# Pairing Charges and Covering Rings on a DUF2255 Protein

A surface that mixes aromatic rings with charged side chains sets a binder two chemical tasks. The rings need covering, while any charge that loses its water needs a polar partner in return. The site studied here, on a DUF2255 family protein from Microbacteriaceae, posed both, with tryptophan and tyrosine lying among arginines, a lysine and glutamates.

Target sequence: MTFSDVVNHLDATRVVAIITRRQDGSPTATPIWAVVIDGEPYVRSAYGETAWWYRHVMAGREVAFATEDGAVAERDKEAALSLPREAVALEAIPADDPINDRIDEALWAKYADEPSSVEETITPRARACTFRVVAP

The starting design, an 83-residue minibinder: MTVRIRPRPSALAAAVFHNIAEQAEEEGLTGVRSVTLDGREITIEVTADALELLVANMERIATDPAFEDRIEQLRRYVERARR

Predicted complex (target, then binder):
Amino acid sequence: MTFSDVVNHLDATRVVAIITRRQDGSPTATPIWAVVIDGEPYVRSAYGETAWWYRHVMAGREVAFATEDGAVAERDKEAALSLPREAVALEAIPADDPINDRIDEALWAKYADEPSSVEETITPRARACTFRVVAP
Amino acid sequence: MTVRIRPRPSALAAAVFHNIAEQAEEEGLTGVRSVTLDGREITIEVTADALELLVANMERIATDPAFEDRIEQLRRYVERARR
């Protein structure tokens, strides 16, 4: 599977599963949102620095996305870990980067049916914990 | 013991569930036997000692006021278990 296939999956799928590594090397899966802008995917931690997947990424550990619908991770991490996945890299976006306004707009467009949840993803906390998804 | 809490429906509520489950794994709390979500309800099978450690660790790392409501619900279970 190519990185372009990963980008298409992240664009087309409402809830995606990000796969990160615990300190002992074991994998874990977290359901998150993603948006794609000009062919580049972006993700945020609405929970900010408290989220363990964010901490795993900031620790420099391996990152992947499931390539099938990640909504199962909302209730069953083990089932999500059985899905096929593809490795990616994440590049941190500064909180003052102008792309953040476009990310806000993309979140409103993709998730318009959950406006209170979108509001949680466009806070200064969430902007400070934003990544571009790039090829490994 | 069995702990049951019902988070509010939202993206942040799902993140709270996942942080509770992941905290138990990251801390190696063997007394946390399972953390599951069924519909809107999180069920935790746990010893009172492990629950107390889980709560204390969550209090140390949480920086979001919305997370505080879930921590308070868990703390009430610890208090009940210690009576």

All structures and outcomes here were computed predictions, and none was confirmed by experiment. Each variant carried a single replacement in the incumbent, the best design up to that point, and was judged against it.

## The first helix and a nearby strand

The first variant replaced H with N at position 18, in the binder's first helix. The histidine lay against target P31, E74 and K77 and hydrogen-bonded to the backbone of target A73 and E74. This variant was one to drop, predicted to bind the target worse. It could not be placed on the target with confidence, so its contacts were unknown. Asparagine can form hydrogen bonds too, but it probably offered too little surface to stand in for a ring.

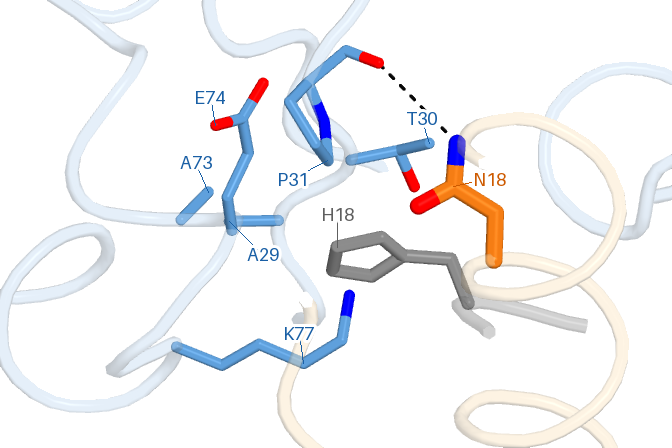
H to N at position 18, with the old side chain gray, the new one orange, and target residues including P31, A73, E74 and K77 blue. Throughout, dashed lines are the polar contacts of just the one model drawn; the text follows the consensus of the predictions, so the two can differ.

Farther along the helix came E to R at position 26. The glutamate rested on target R22 and W52 and formed a hydrogen bond with target H56. When it came to this replacement, predicted binding got far worse, and no reliable arrangement of the complex emerged. A likely cause was that a long, positive side chain now faced a patch already holding target R22.

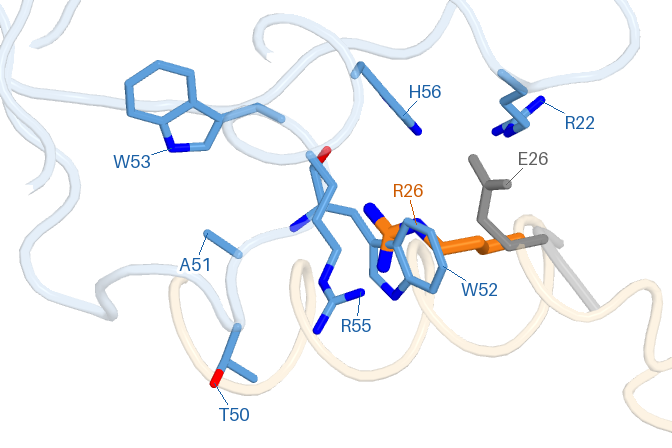
E to R at position 26, overlaid on the incumbent's pose, with target R22, W52, R55 and H56.

E to D at position 26 kept the charge but shortened the side chain that met target R22, W52 and H56. With aspartate engineered in, the target was expected to find the binder a far looser partner. The binding geometry was again uncertain. Negative charge alone was evidently insufficient, and glutamate's extra methylene may have supplied the reach to target H56 and some packing against W52.

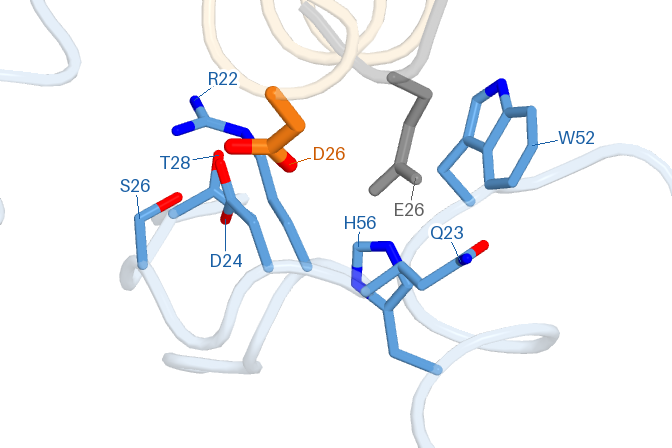
E to D at position 26, overlaid on the incumbent's pose, with target R22, T28, W52 and H56.

On the binder's second strand, L to Y at position 37 changed a residue that only grazed target E74. The tyrosine variant brought no real gain or loss in predicted binding, so the starting design remained the incumbent. The ring brushed target E74 and R75, and binder I61 gained a backbone hydrogen bond to target R55. Position 37 seemed too peripheral for added bulk to matter.

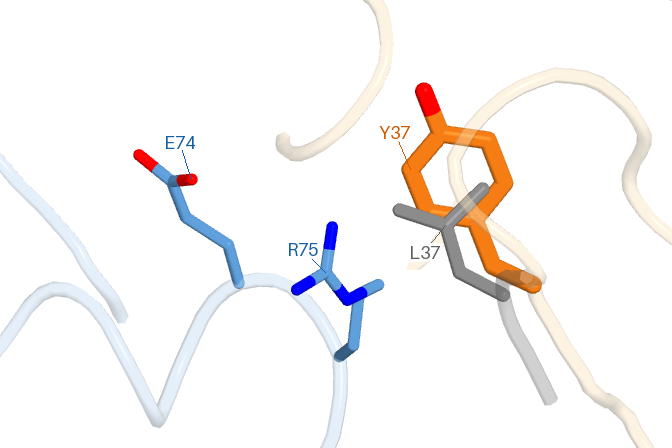
L to Y at position 37, beside target E74 and R75.

E to F at position 22 put a ring on the first helix. The binder's glutamate had formed salt bridges with target R22 and K77, hydrogen-bonded to target T28, and packed against target R22, T28, W52 and H56. Here modelled binding got far worse, with no dependable placement of the binder. Phenylalanine might look a natural neighbor for tryptophan, but it presumably left the target's positive charges without their partner.

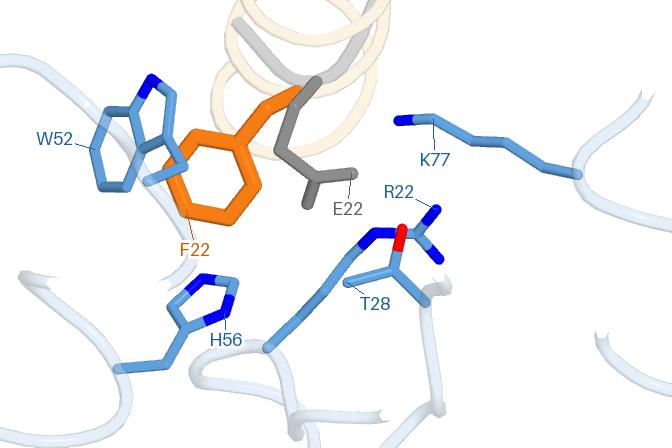
E to F at position 22, overlaid on the incumbent's pose, with target R22, T28, W52, H56 and K77.

Back on the strand, L to F at position 37 again replaced the leucine at the edge of target E74. Given this replacement, the target was predicted to find the binder an essentially unchanged partner, and leucine stayed. Like tyrosine, phenylalanine just reached target E74 and R75, while binder H18 picked up contact with target T30. With or without a hydroxyl, a ring here probably buried too little surface to help.

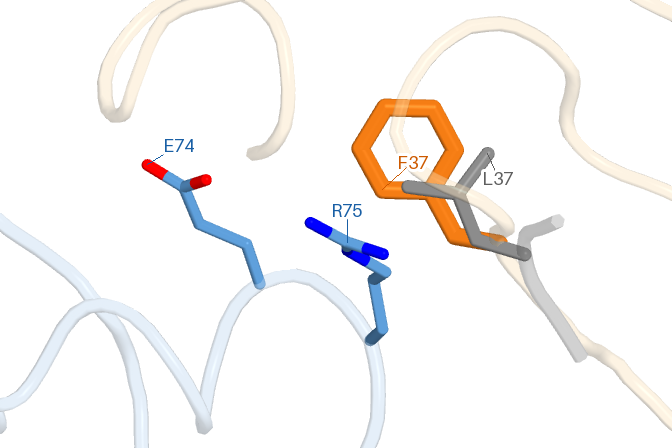
L to F at position 37, beside target E74 and R75.

## The loops and the helix between them

D to S at position 64 altered the loop after the binder's second helix, where aspartate lay against target R125 and formed a salt bridge with it. The serine variant was dropped, with far worse predicted binding. Its position on the target was unresolved. A short, neutral hydroxyl cannot balance an arginine's charge, which suggested that this ion pair helped anchor the loop.

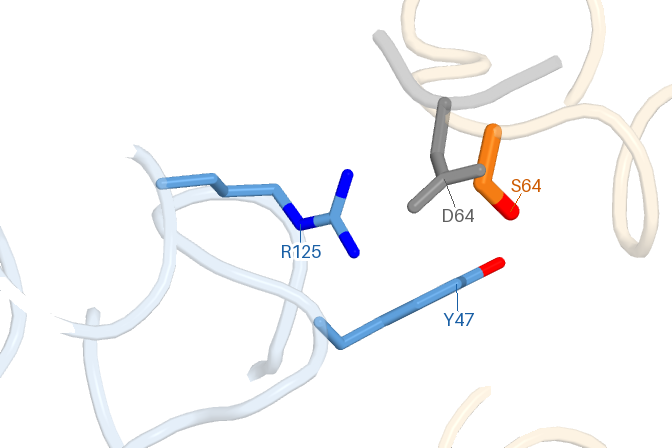
D to S at position 64, overlaid on the incumbent's pose, with target Y47 and R125.

E to G at position 22 removed the side chain that bridged target R22 and K77 and hydrogen-bonded to T28. With glycine, computed binding got far worse, and no trustworthy complex resulted. Since glycine could hardly crowd the site, loss of the carboxylate was the simplest explanation shared with phenylalanine. Its flexibility may also have loosened the helix.

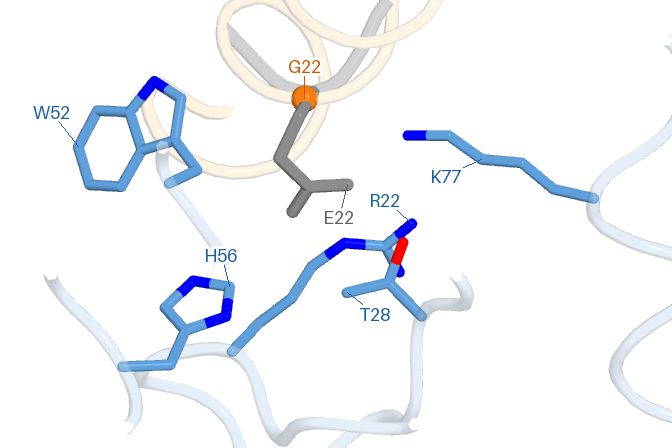
E to G at position 22, overlaid on the incumbent's pose, with target R22, T28, W52, H56 and K77.

In the loop before the first helix, L to N at position 12 replaced a leucine that leaned on target Y47 and E120. With asparagine built in, the target was expected to hold the binder about as before, and the incumbent stood. Binder N12 only skimmed target Y47, but binder H18 gained a hydrogen bond to target K77, and binder L37 a backbone hydrogen bond to target R75. Either these offset the lost packing, or that packing had contributed little.

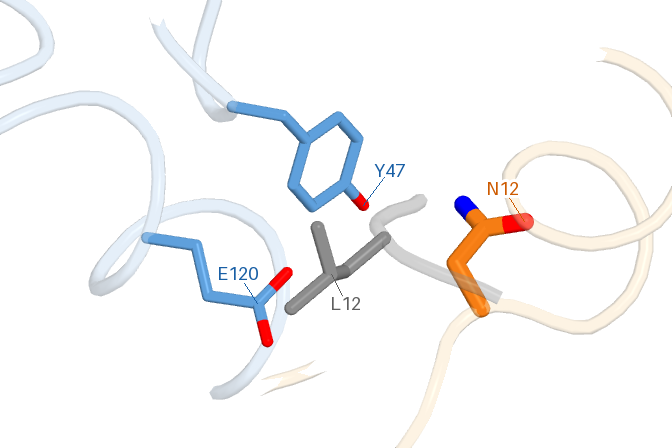
L to N at position 12, beside target Y47 and E120.

F to I at position 17 exchanged hydrophobic residues at a helix position in glancing contact with target E74. The isoleucine variant was discarded, as it was predicted to bind worse. It had no well-defined pose, and the faint original contact did not explain the loss. One possibility was that isoleucine, which branches close to the backbone, suited the helix poorly.

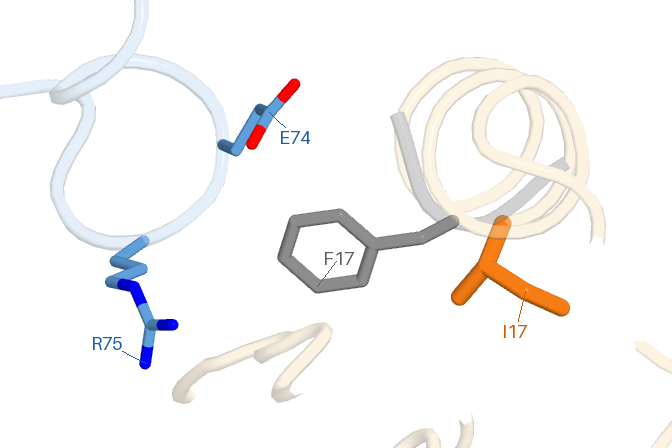
F to I at position 17, beside target E74 and R75.

A to V at position 11 enlarged a loop residue that touched target W33 and made a backbone hydrogen bond to target S117. As for valine, predicted binding stayed about where it was, and alanine was retained. Valine kept those contacts, adding packing against target S117 and a backbone hydrogen bond to target E120. Meanwhile binder H18 lost its hydrogen bond to the backbone of target A73, so the local gains may have been offset elsewhere.

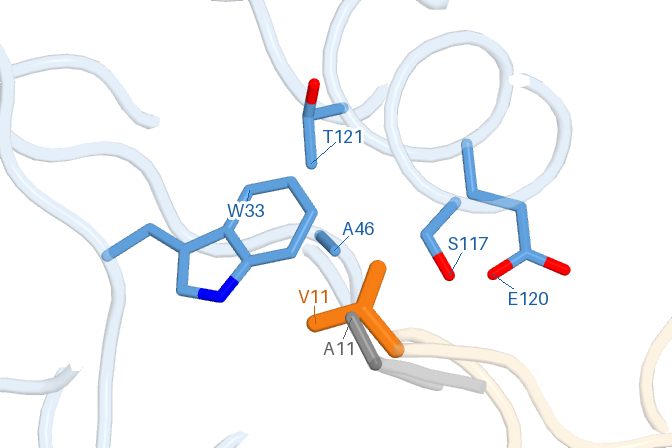
A to V at position 11, with target W33, S117 and E120.

## The first helix and its leading loop

H to F at position 18 replaced the polar ring that sat against target P31, E74 and K77 and hydrogen-bonded to the backbone of A73 and E74. With phenylalanine engineered in, the target was predicted to find the binder a tighter partner, and this variant became the incumbent.

Binder F18 gave up the hydrogen bonds but still covered target P31 and E74, and the binder shifted on the target. Binder S10 gained a hydrogen bond to target E120, binder A11 gained contact with target S117 and a backbone hydrogen bond to target E120, and binder A15 left target Y47. Taken with the asparagine result, this suggested that ring packing mattered more than hydrogen bonding at position 18, although the new loop contacts may have contributed.

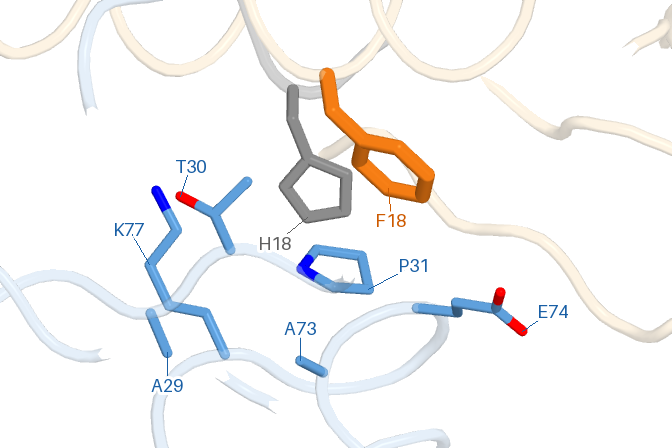
H to F at position 18, with target P31, A73, E74 and K77.

With F18 carried forward, the next replacement was L to F at position 12. The leucine now contacted target A46, Y47 and E120, with a backbone hydrogen bond to E120. This variant was one to drop, computed to bind far worse, and its docking was uncertain. Because the smaller asparagine had been tolerated, albeit in the starting design, the likeliest problem was a rigid ring too large for the space.

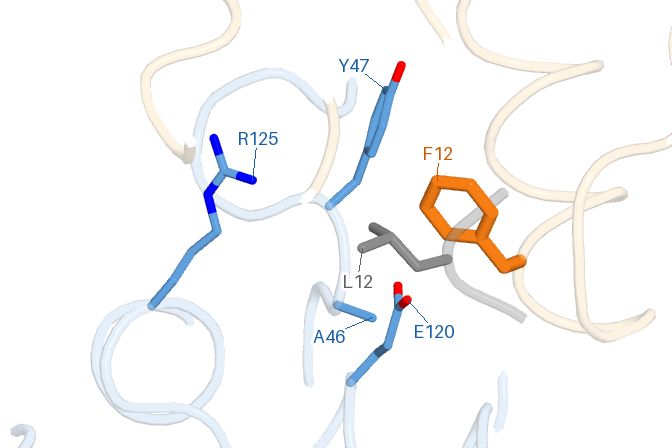
L to F at position 12, with target A46, Y47, E120 and R125.

E to D at position 22 shortened the glutamate, which still paired with target R22 and K77, hydrogen-bonded to T28 and lay against T28 and W52. When it came to aspartate, predicted binding got far worse. No convincing pose was found. The charge was intact, so the carboxylate probably sat too near the helix to reach all its partners at once.

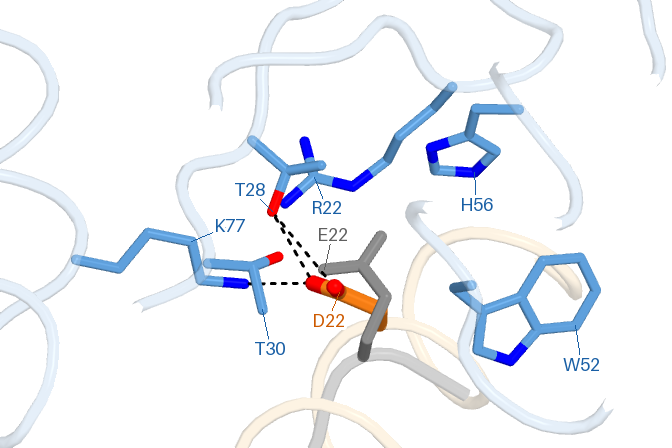
E to D at position 22, with target R22, T28, W52 and K77.

E to Y at position 22 substituted a phenol for that same link to target R22, T28, W52 and K77. Offered tyrosine, the target was expected to find the binder a far looser partner. The complex was once more poorly defined. A neutral hydroxyl on a bulky ring was apparently no substitute for a carboxylate between positive charges.

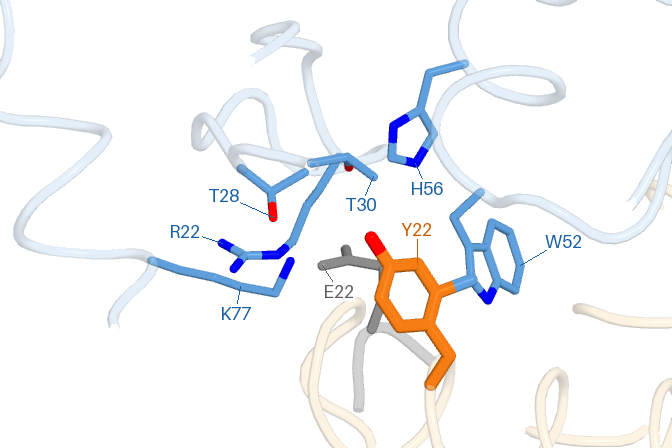
E to Y at position 22, with target R22, T28, W52, H56 and K77.

F to R at position 17 replaced a ring that made no consistent target contact in this incumbent. The arginine variant was a keeper, predicted to bind better, and the new incumbent carried both R17 and F18.

The arginine touched target E74 only lightly, and the binder moved again. Binder P9 met target E120, binder A11 met target S116, and binder F18 reached target T30. Binder S10 lost its hydrogen bond to target E120, and binder A11 lost its packing and backbone hydrogen bond with target S117. Unlike isoleucine, arginine favors helices and could be drawn toward the nearby glutamate. With no salt bridge seen, however, the benefit may have come indirectly through the altered seating.

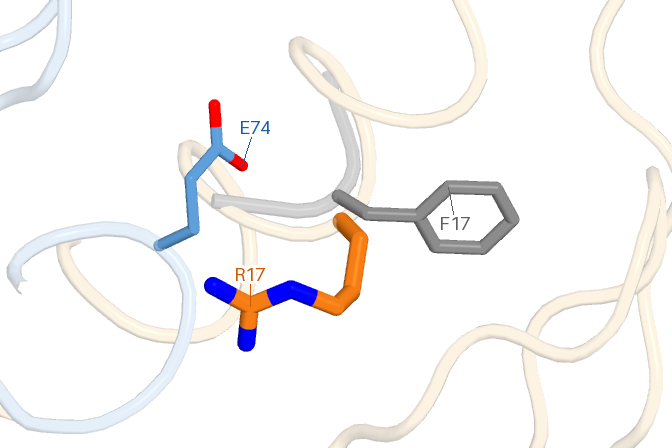
F to R at position 17, beside target E74.

## The helices facing target W52 and Y47

E to D at position 22 was then tried in this new incumbent, whose glutamate retained its salt bridges to target R22 and K77 and its contacts with T28 and W52. In this setting modelled binding got worse, and glutamate stayed. Aspartate kept target W52 and the bridge to K77 but lost target R22 and T28, supporting the idea that it was too short. Binder R17 gained a hydrogen bond to the backbone of target E74 and binder E26 a salt bridge with target R61, while binder F18 lost target T30. Those gains may explain why the penalty was milder than before.

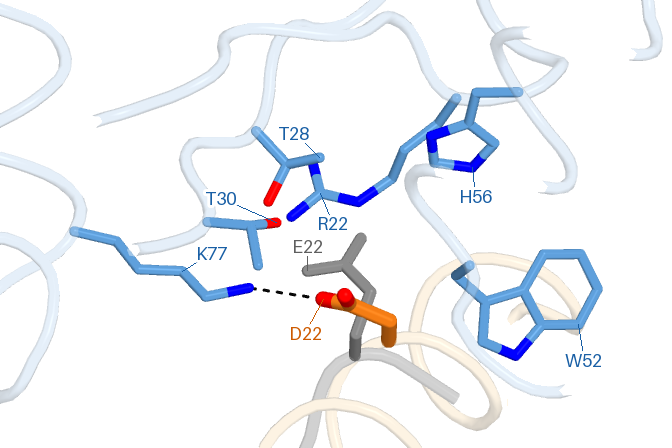
E to D at position 22, with target R22, T28, T30, W52 and K77.

In the binder's third helix, R to N at position 70 replaced an arginine that hydrogen-bonded to target Y47. With asparagine engineered in, the target was predicted to find the binder a far tighter partner, and the variant became the incumbent. Binder N70 had no persistent target contact, but binder N19 gained packing against target A51 and a hydrogen bond to the backbone of target W52. Contacts at position 70 did not explain so large a gain. Removing a long, positive side chain may have let the first helix settle more closely.

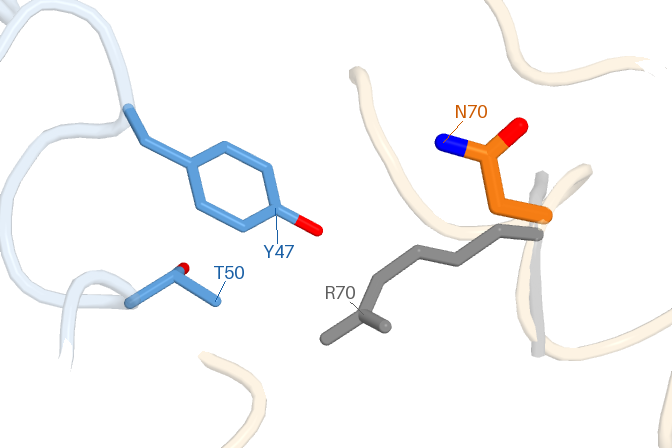
R to N at position 70, with target Y47 and T50.

## The whole interface

The best design combined F to R at position 17, H to F at position 18 and R to N at position 70. It was predicted to bind far better than the starting design, with a confidently modelled interface.

Its sequence: MTVRIRPRPSALAAAVRFNIAEQAEEEGLTGVRSVTLDGREITIEVTADALELLVANMERIATDPAFEDNIEQLRRYVERARR

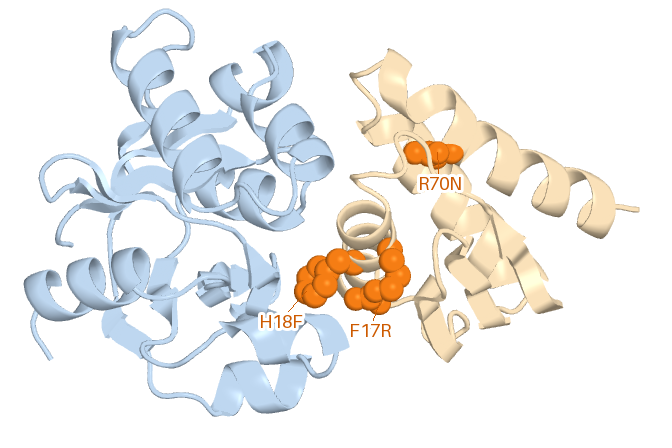
The whole final complex, with the target pale blue, the binder pale orange, and the side chains that differ from the start as orange spheres.

The predictions favored a binder anchored by acidic side chains: E22 between target R22 and K77, E26 against target W52 and H56, and D64 paired with target R125. Every replacement tried at these positions weakened predicted binding, including the shorter aspartate at 22 and 26. Around them, the models favored a nonpolar ring at position 18 over target P31 and a moderately sized residue at position 12 beside target Y47. Binder N19 and Q23 supplied further hydrogen bonds around target W52, though neither was varied.

At the margins, the predictions preferred arginine at position 17 and asparagine over arginine at position 70, while extra bulk at 11 or 37 bought nothing. They argued against phenylalanine at 12, isoleucine at 17, asparagine at 18 and, most consistently, any removal, reversal or shortening of the acidic anchors.